# Fitting a Minibinder to Phosphopantetheine Adenylyltransferase

How do you cover a greasy patch of protein without stranding the polar groups around it? That is the problem posed by this site on phosphopantetheine adenylyltransferase from Micromonosporaceae. Leucine, alanine and methionine lie beside histidine, glutamine and threonine, and a partner that pushes water aside has to deal with both kinds of chemistry.

Here is the target: MVPEHGSLAVYPGTFDPFTPGHLDLLARARVMFDQIIVLLAVNADKRPTAEATTRAVQVREALPSAWGNVEVDTWTGLTTAYCLRRGATVIVRGLRTAADFHHEYQLAAMNETLGIQTVWLPARPELAATSSTTARAYRAALSDRPPLNAEE

And here is our starting minibinder, 88 residues long: PAFLLFLAALKAAGKTDLYKKMMALLRKKMKDQGFTDKKIDDFVKVFMKFAEESPEEMEELMKEFSKMTDKELEKEANKLKNELLMQV

In silico complex, binder last:
Amino acid sequence: MVPEHGSLAVYPGTFDPFTPGHLDLLARARVMFDQIIVLLAVNADKRPTAEATTRAVQVREALPSAWGNVEVDTWTGLTTAYCLRRGATVIVRGLRTAADFHHEYQLAAMNETLGIQTVWLPARPELAATSSTTARAYRAALSDRPPLNAEE
Amino acid sequence: PAFLLFLAALKAAGKTDLYKKMMALLRKKMKDQGFTDKKIDDFVKVFMKFAEESPEEMEELMKEFSKMTDKELEKEANKLKNELLMQV
Repeated sequence: MVPEHGSLAVYPGTFDPFTPGHLDLLARARVMFDQIIVLLAVNADKRPTAEATTRAVQVREALPSAWGNVEVDTWTGLTTAYCLRRGATVIVRGLRTAADFHHEYQLAAMNETLGIQTVWLPARPELAATSSTTARAYRAALSDRPPLNAEE
Repeated sequence: PAFLLFLAALKAAGKTDLYKKMMALLRKKMKDQGFTDKKIDDFVKVFMKFAEESPEEMEELMKEFSKMTDKELEKEANKLKNELLMQV
């Protein structure tokens, strides 16, 4: 069999809630691929599957019915593993600020070793969520102890 | 990603047992999801390269590690590992 790949992309996130910014990015992404899956990431350690199913319904209800090439799904494992299982080769991510790009570049390069490419679309500034970059979250996690040479 | 720098800083700070434990947990999670050892090796090589290219951040982390017990470090490493796995 010689597959004729229709392009399939995955747009992952927690989507709790699914915002106008997510919808705007999805609207732009869906015209770039034959199909796109909005993938709700589920942390099995914290959340029951029923809650993720409820979020998935809310996302589906927010989508225009004319968007026949958009699917919504849930997943508890690695997004890249989901991509391989479904035959998706591309992850779509939003790029909210220039400060996020260093992290996004590194993540994309790592995911490429797993066979998955990344496409970024800029988030519109008026729709962008407040930054929650991993770097700030990491430093906050270490702040239980004051730095030895803190000047602040 | 923050977990990558944390791992590289553990290794550089001589926390070899904790580094190996955290790496083994990462590899197990990736194998359980269906990735081959070769792909995991390539994945790890890329993130270790990025850590080597961040010497100021590495130095800061190593200074913070000197203030923490091994038990505290393991707790933080597990939190960051789970965050990475949600993004990958």

Every structure here is modeled, and every verdict on binding is a prediction from that model, not a measurement. We compare each candidate with the parent sequence, meaning the best design so far. Mutations are always in the binder.

## Around the target's Leu78

We begin with glutamine 33 to valine. In the binder's second helix, Gln33 rests against the target's Gly77, Leu78 and Ala81, and hydrogen-bonds to the Leu78 backbone. Computed binding goes down sharply. Valine reaches only Ala81, and the binder shifts. A short hydrocarbon cannot make that hydrogen bond, which probably helps hold the pose.

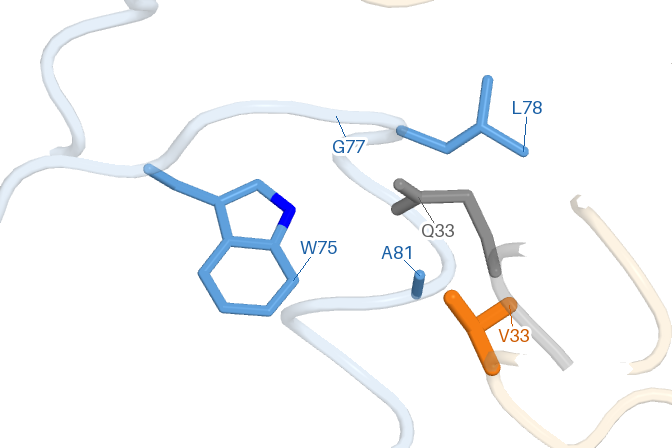
Glutamine 33 to valine, with the old side chain gray, the new one orange, and target residues Trp75, Gly77, Leu78 and Ala81 blue. Each close-up shows one of several predicted models, with close polar atoms joined by dashes; some don't hold up in repeat predictions, and the text doesn't count them.

Next comes phenylalanine 35 to serine. From a binder loop, Phe35 nestles among the target's Leu78, Thr80, Ala81, Leu84 and Leu114. Predicted affinity is far lower. No reliable pose emerges, so we can only infer that little serine leaves this largely nonpolar surface uncovered.

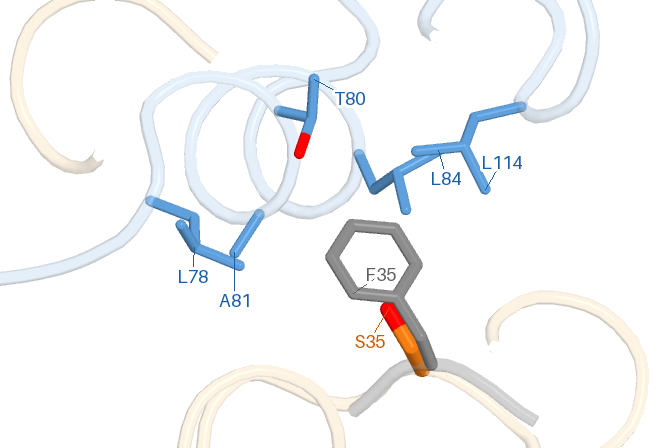
Phenylalanine 35 to serine, beside target Leu78, Thr80, Ala81, Leu84 and Leu114.

What about phenylalanine 35 to aspartate, replacing the same ring among the same leucines? This is computed to be strongly unfavorable. The binder's placement is again uncertain, but burying a charge among hydrocarbons would be costly.

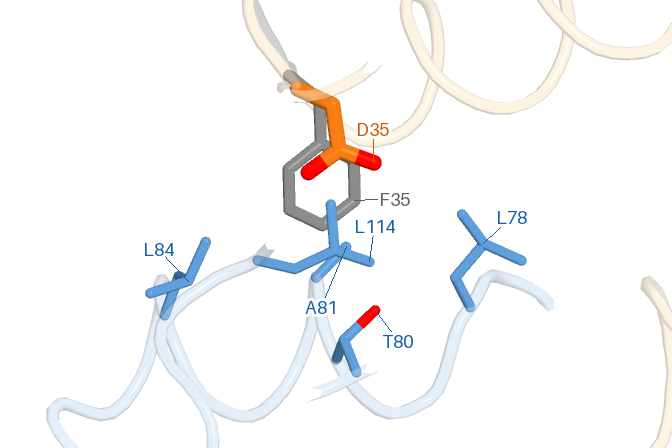
Phenylalanine 35 to aspartate, laid onto the parent's pose, near target Leu78, Leu84 and Leu114.

## The third helix and the binder's tail

Now take phenylalanine 50 to tyrosine. Phe50, in the binder's third helix, lies against the target's Tyr105, Gln106 and Ala109. The mutation is predicted to diminish binding. Tyrosine keeps those neighbors, while binder Asp42 loses target Thr113 and binder Met86 loses target Asn43. The local contacts offer no explanation.

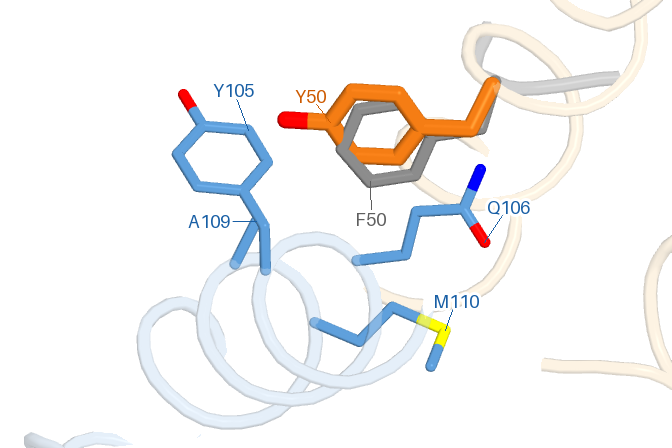
Phenylalanine 50 to tyrosine, with target Tyr105, Gln106, Ala109 and Met110.

At the tail we have valine 88 to glutamine. Val88 uses its backbone to hydrogen-bond with the target's Thr80. Computed binding goes down. The backbone now bonds to target Arg93, the pose moves, and binder Phe35 parts from target Leu78. The side chain may influence where the tail settles.

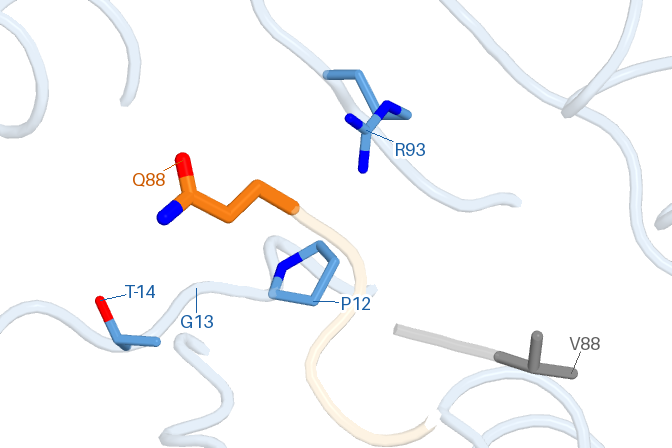
Valine 88 to glutamine, with the old binder laid onto the new pose, near target Pro12, Gly13, Thr14 and Arg93.

## Along the target helix from His103 to Leu114

Consider leucine 5 to tyrosine. Leu5, in the binder's first helix, has no lasting contact with the target. Predicted affinity is higher, and this candidate becomes the parent sequence. Tyr5 leans on target His103 and hydrogen-bonds to target Gln106. A ring tipped with a hydroxyl seems to offer both the reach and the polarity for this end of the helix.

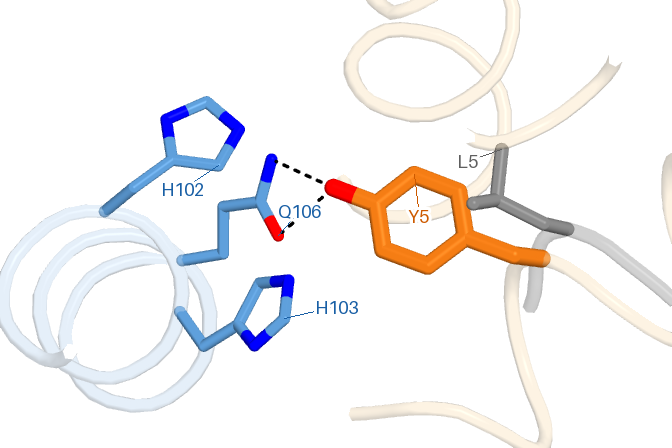
Leucine 5 to tyrosine, facing target His102, His103 and Gln106.

With Tyr5 in place, we turn to leucine 84 to isoleucine. The binder's own Leu84, in its fifth helix, just grazes target Leu107. The change is computed to be unfavorable. Isoleucine makes no steady target contact, and binder Asp42 loses target Thr113. Branching next to the backbone may suit this helix less well.

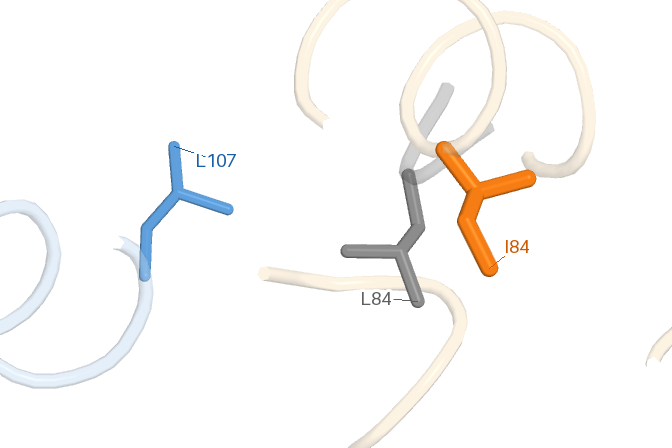
Leucine 84 to isoleucine, near target Leu107.

Then there is lysine 39 to asparagine, in the third helix. In this parent, Lys39 only brushes the target's Thr113, Leu114 and Gly115. Predicted affinity is lower. Asparagine still skims Thr113 and Leu114, and such faint contacts leave the cause unclear.

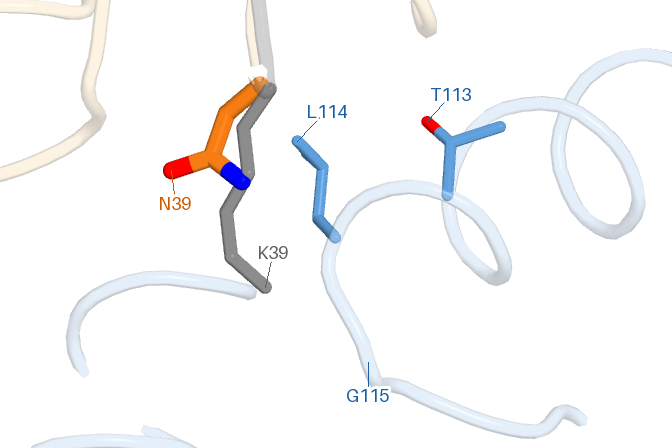
Lysine 39 to asparagine, alongside target Thr113, Leu114 and Gly115.

## The leucine cluster and the surface around Met110

We return to the loop for phenylalanine 35 to methionine, where the ring meets target Leu78, Thr80, Ala81, Leu84 and Leu114. Computed binding falls steeply. Methionine retains all those partners except Leu84. Taken with serine and aspartate, this suggests that the site needs the ring's breadth and rigidity as well as its greasiness.

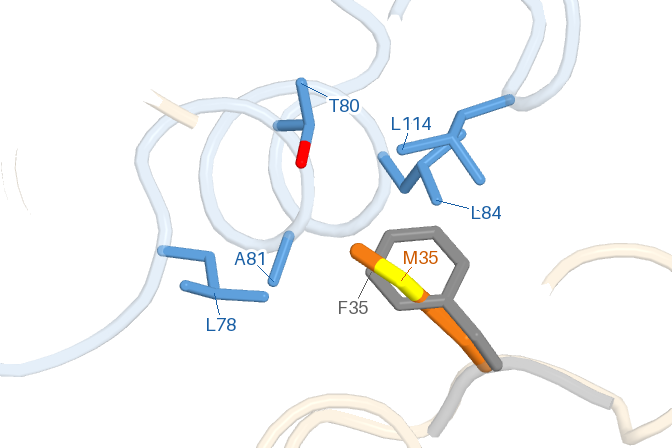
Phenylalanine 35 to methionine, among target Leu78, Thr80, Ala81, Leu84 and Leu114.

Our next candidate carries aspartate 42 to threonine. Asp42, in the third helix, sits against target Thr113. This is predicted to diminish binding greatly. Threonine keeps that contact, but binder Pro1, Val46 and Gln87 lose target Gln106, Ala109 and Leu107, respectively. The cost may lie in those scattered losses.

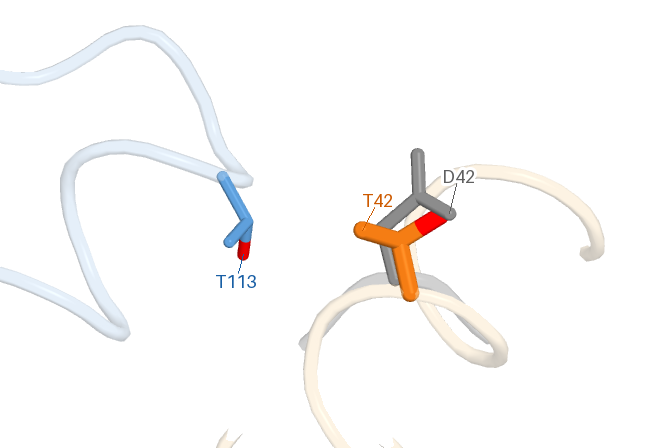
Aspartate 42 to threonine, with the old binder laid onto the new pose, beside target Thr113.

One turn along is valine 46 to asparagine. Val46 touches the target's Ala109, Met110 and Thr113. Computed binding goes down. Asparagine hydrogen-bonds to the Ala109 backbone and stays against Thr113, but lets go of Met110. The new bond apparently fails to repay the lost packing on methionine.

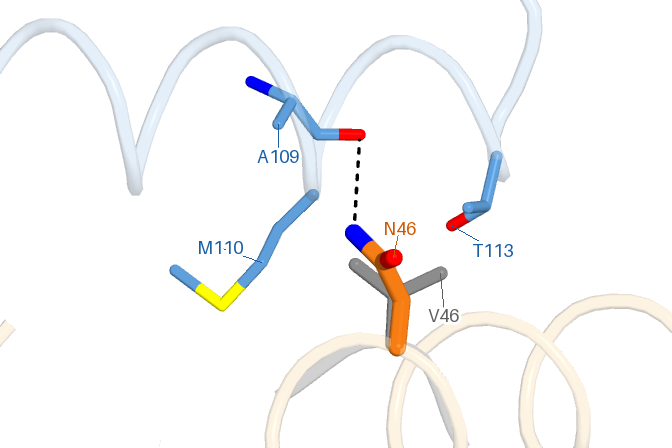
Valine 46 to asparagine, with the old binder laid onto the new pose, near target Ala109, Met110 and Thr113.

Next door we have phenylalanine 47 to methionine. The ring of Phe47 presses on target Met110. The mutation is predicted to boost binding substantially, so the parent sequence now carries both Tyr5 and Met47. Methionine still meets Met110, and the backbone of binder Phe43 gains a hydrogen bond to target Thr113, although binder Pro1 loses target Gln106, Leu107 and Met110. Perhaps the flexible side chain lets the third helix settle more comfortably.

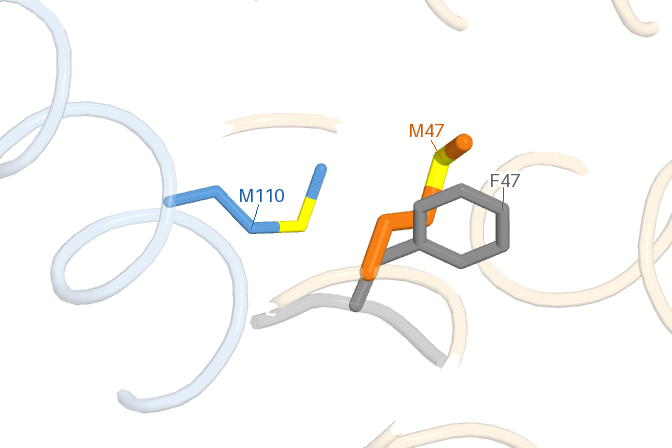
Phenylalanine 47 to methionine, against target Met110.

Now look at phenylalanine 43 to histidine. Besides making that backbone bond, Phe43 covers the target's Met110 and Leu114. Predicted affinity is much lower. Histidine touches both and hydrogen-bonds to Thr113 and the Met110 backbone, yet binder Val88 loses its backbone pairing with target Thr79 and Thr80. Burying a polar ring and loosening the tail probably outweigh the bonds gained here and elsewhere.

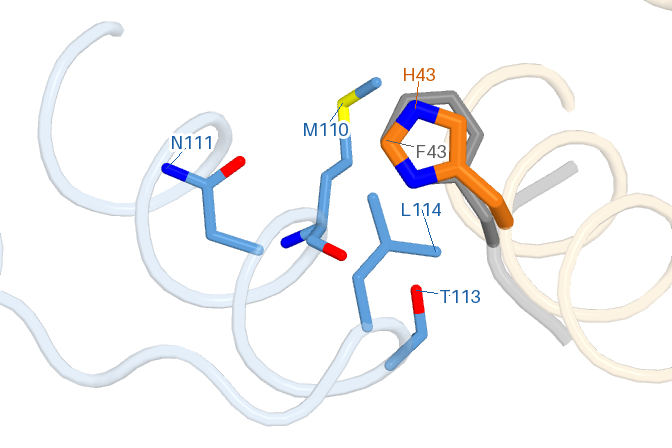
Phenylalanine 43 to histidine, with target Met110, Asn111, Thr113 and Leu114.

## The tail beside Thr80

Here the mutation is valine 88 to tyrosine. In this parent, Val88 pairs its backbone with those of target Thr79 and Thr80. The swap is computed to be unfavorable. Tyrosine reaches target Leu107 and Met110 and holds on to Thr80, but the Thr79 pairing disappears, as does the bond from binder Phe43 to target Thr113. As with glutamine, a larger side chain seems to disturb the tail's backbone.

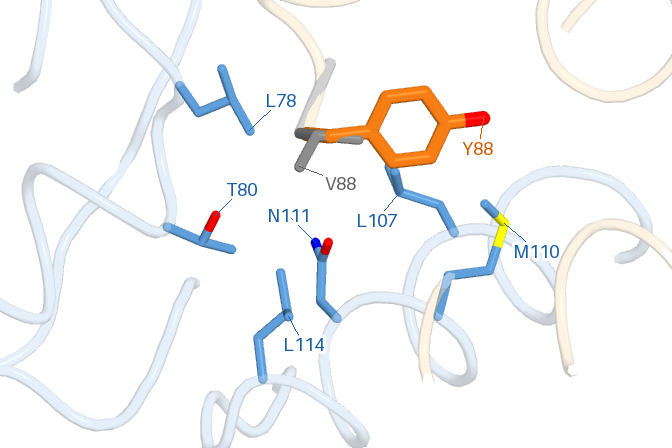
Valine 88 to tyrosine, near target Thr80, Leu107 and Met110.

## The polar groups of Thr113 and Gln106

We revisit aspartate 42 to threonine, now with Met47 present and Asp42 still against target Thr113. Computed binding is essentially unchanged. Threonine keeps the contact; binder Tyr5 gains a bond to target His102, while binder Phe43 loses its bond to Thr113 and Lys39 leaves target Leu114. The earlier penalty evidently depends on the surrounding sequence.

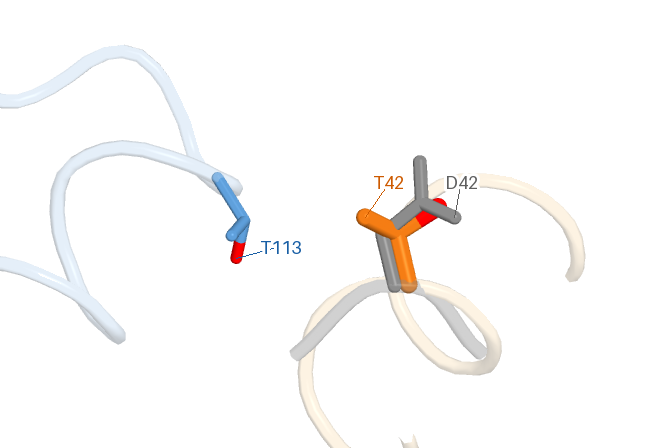
Aspartate 42 to threonine, next to target Thr113.

Phenylalanine 50 to tyrosine also returns, with Phe50 still lying on target Tyr105, Gln106 and Ala109. Predicted affinity stays about level. The contacts are the same, and in neither parent does the hydroxyl appear to find a bonding partner on the target.

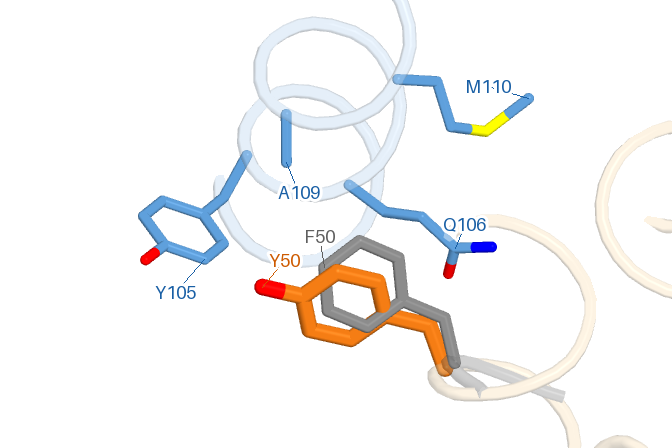
Phenylalanine 50 to tyrosine, beside target Tyr105, Gln106, Ala109 and Met110.

In the first helix, take leucine 4 to tryptophan. Leu4 contacts the target's His103 and Met110. This is computed to be roughly neutral. Tryptophan keeps both and adds packing and a hydrogen bond with target Gln106, and binder Asn82 bonds to target Asp45. Losing the bond between binder Phe43 and target Thr113 may offset those gains.

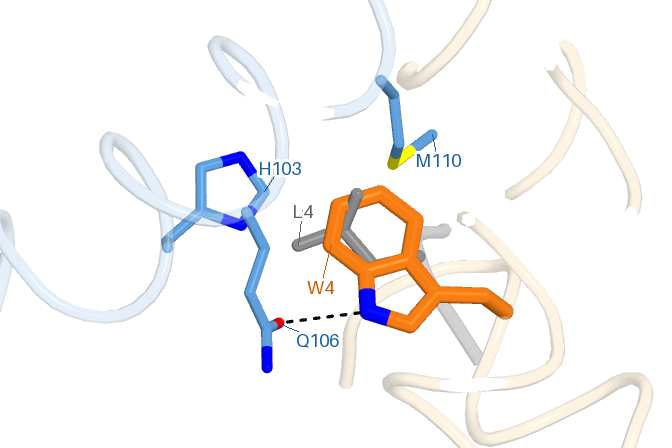
Leucine 4 to tryptophan, with target His103, Gln106 and Met110.

## Back to Leu78 and Met110

What happens with glutamine 33 to leucine? Gln33 still lies along target Gly77, Leu78 and Ala81, bonded to the Leu78 backbone. Computed binding goes down a long way. Leucine touches Leu78 and Ala81 but, like valine, loses Gly77 and the hydrogen bond. Both results point to a need for the amide.

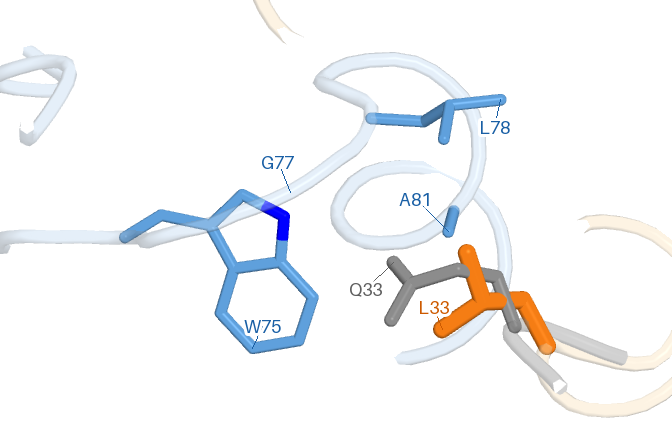
Glutamine 33 to leucine, near target Trp75, Gly77, Leu78 and Ala81.

Now consider valine 46 to glutamine, where Val46 meets target Ala109, Met110 and Thr113. Predicted affinity hardly moves. Glutamine keeps only Met110, the very contact asparagine gives up. That may be the one that matters, though the two candidates have different parents.

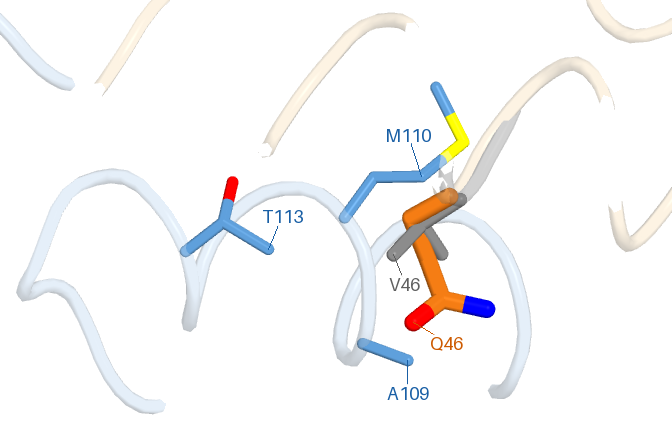
Valine 46 to glutamine, facing target Ala109, Met110 and Thr113.

## The whole interface

The best design in this series combines leucine 5 to tyrosine with phenylalanine 47 to methionine. Its predicted affinity is far higher than that of the start, and its interface is modeled with confidence.

Here is its sequence: PAFLYFLAALKAAGKTDLYKKMMALLRKKMKDQGFTDKKIDDFVKVMMKFAEESPEEMEELMKEFSKMTDKELEKEANKLKNELLMQV

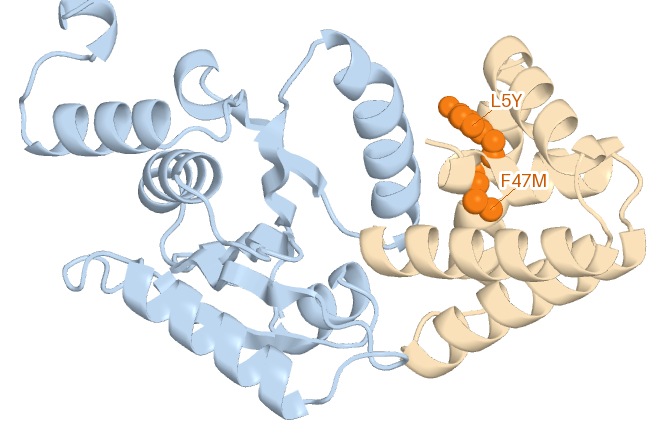
The final complex, with the target pale blue, the binder pale orange, and the changed side chains, Tyr5 and Met47, as orange spheres.

So what does this target want? The predictions favor a nonpolar center, with binder Phe35 among the target's leucines and binder Phe43 over Met110 and Leu114. They prefer flexible methionine to phenylalanine at binder position 47, and a side chain at 46 that stays on target Met110.

Around that center, they favor well-placed hydrogen bonds: binder Gln33 to the target's Leu78 backbone, Tyr5 to target Gln106, and a compact Val88 whose backbone pairs with target Thr79 and Thr80. With Met47 present, binder positions 4, 42, 46 and 50 each tolerate the substitution tried, without predicted gain.

The changes to avoid, by these predictions, are removing the ring at 35, making the ring at 43 polar, trading the amide at 33 for hydrocarbon, and enlarging residue 88. Even the binder's lightly engaged Lys39 and Leu84 are favored over the replacements tried.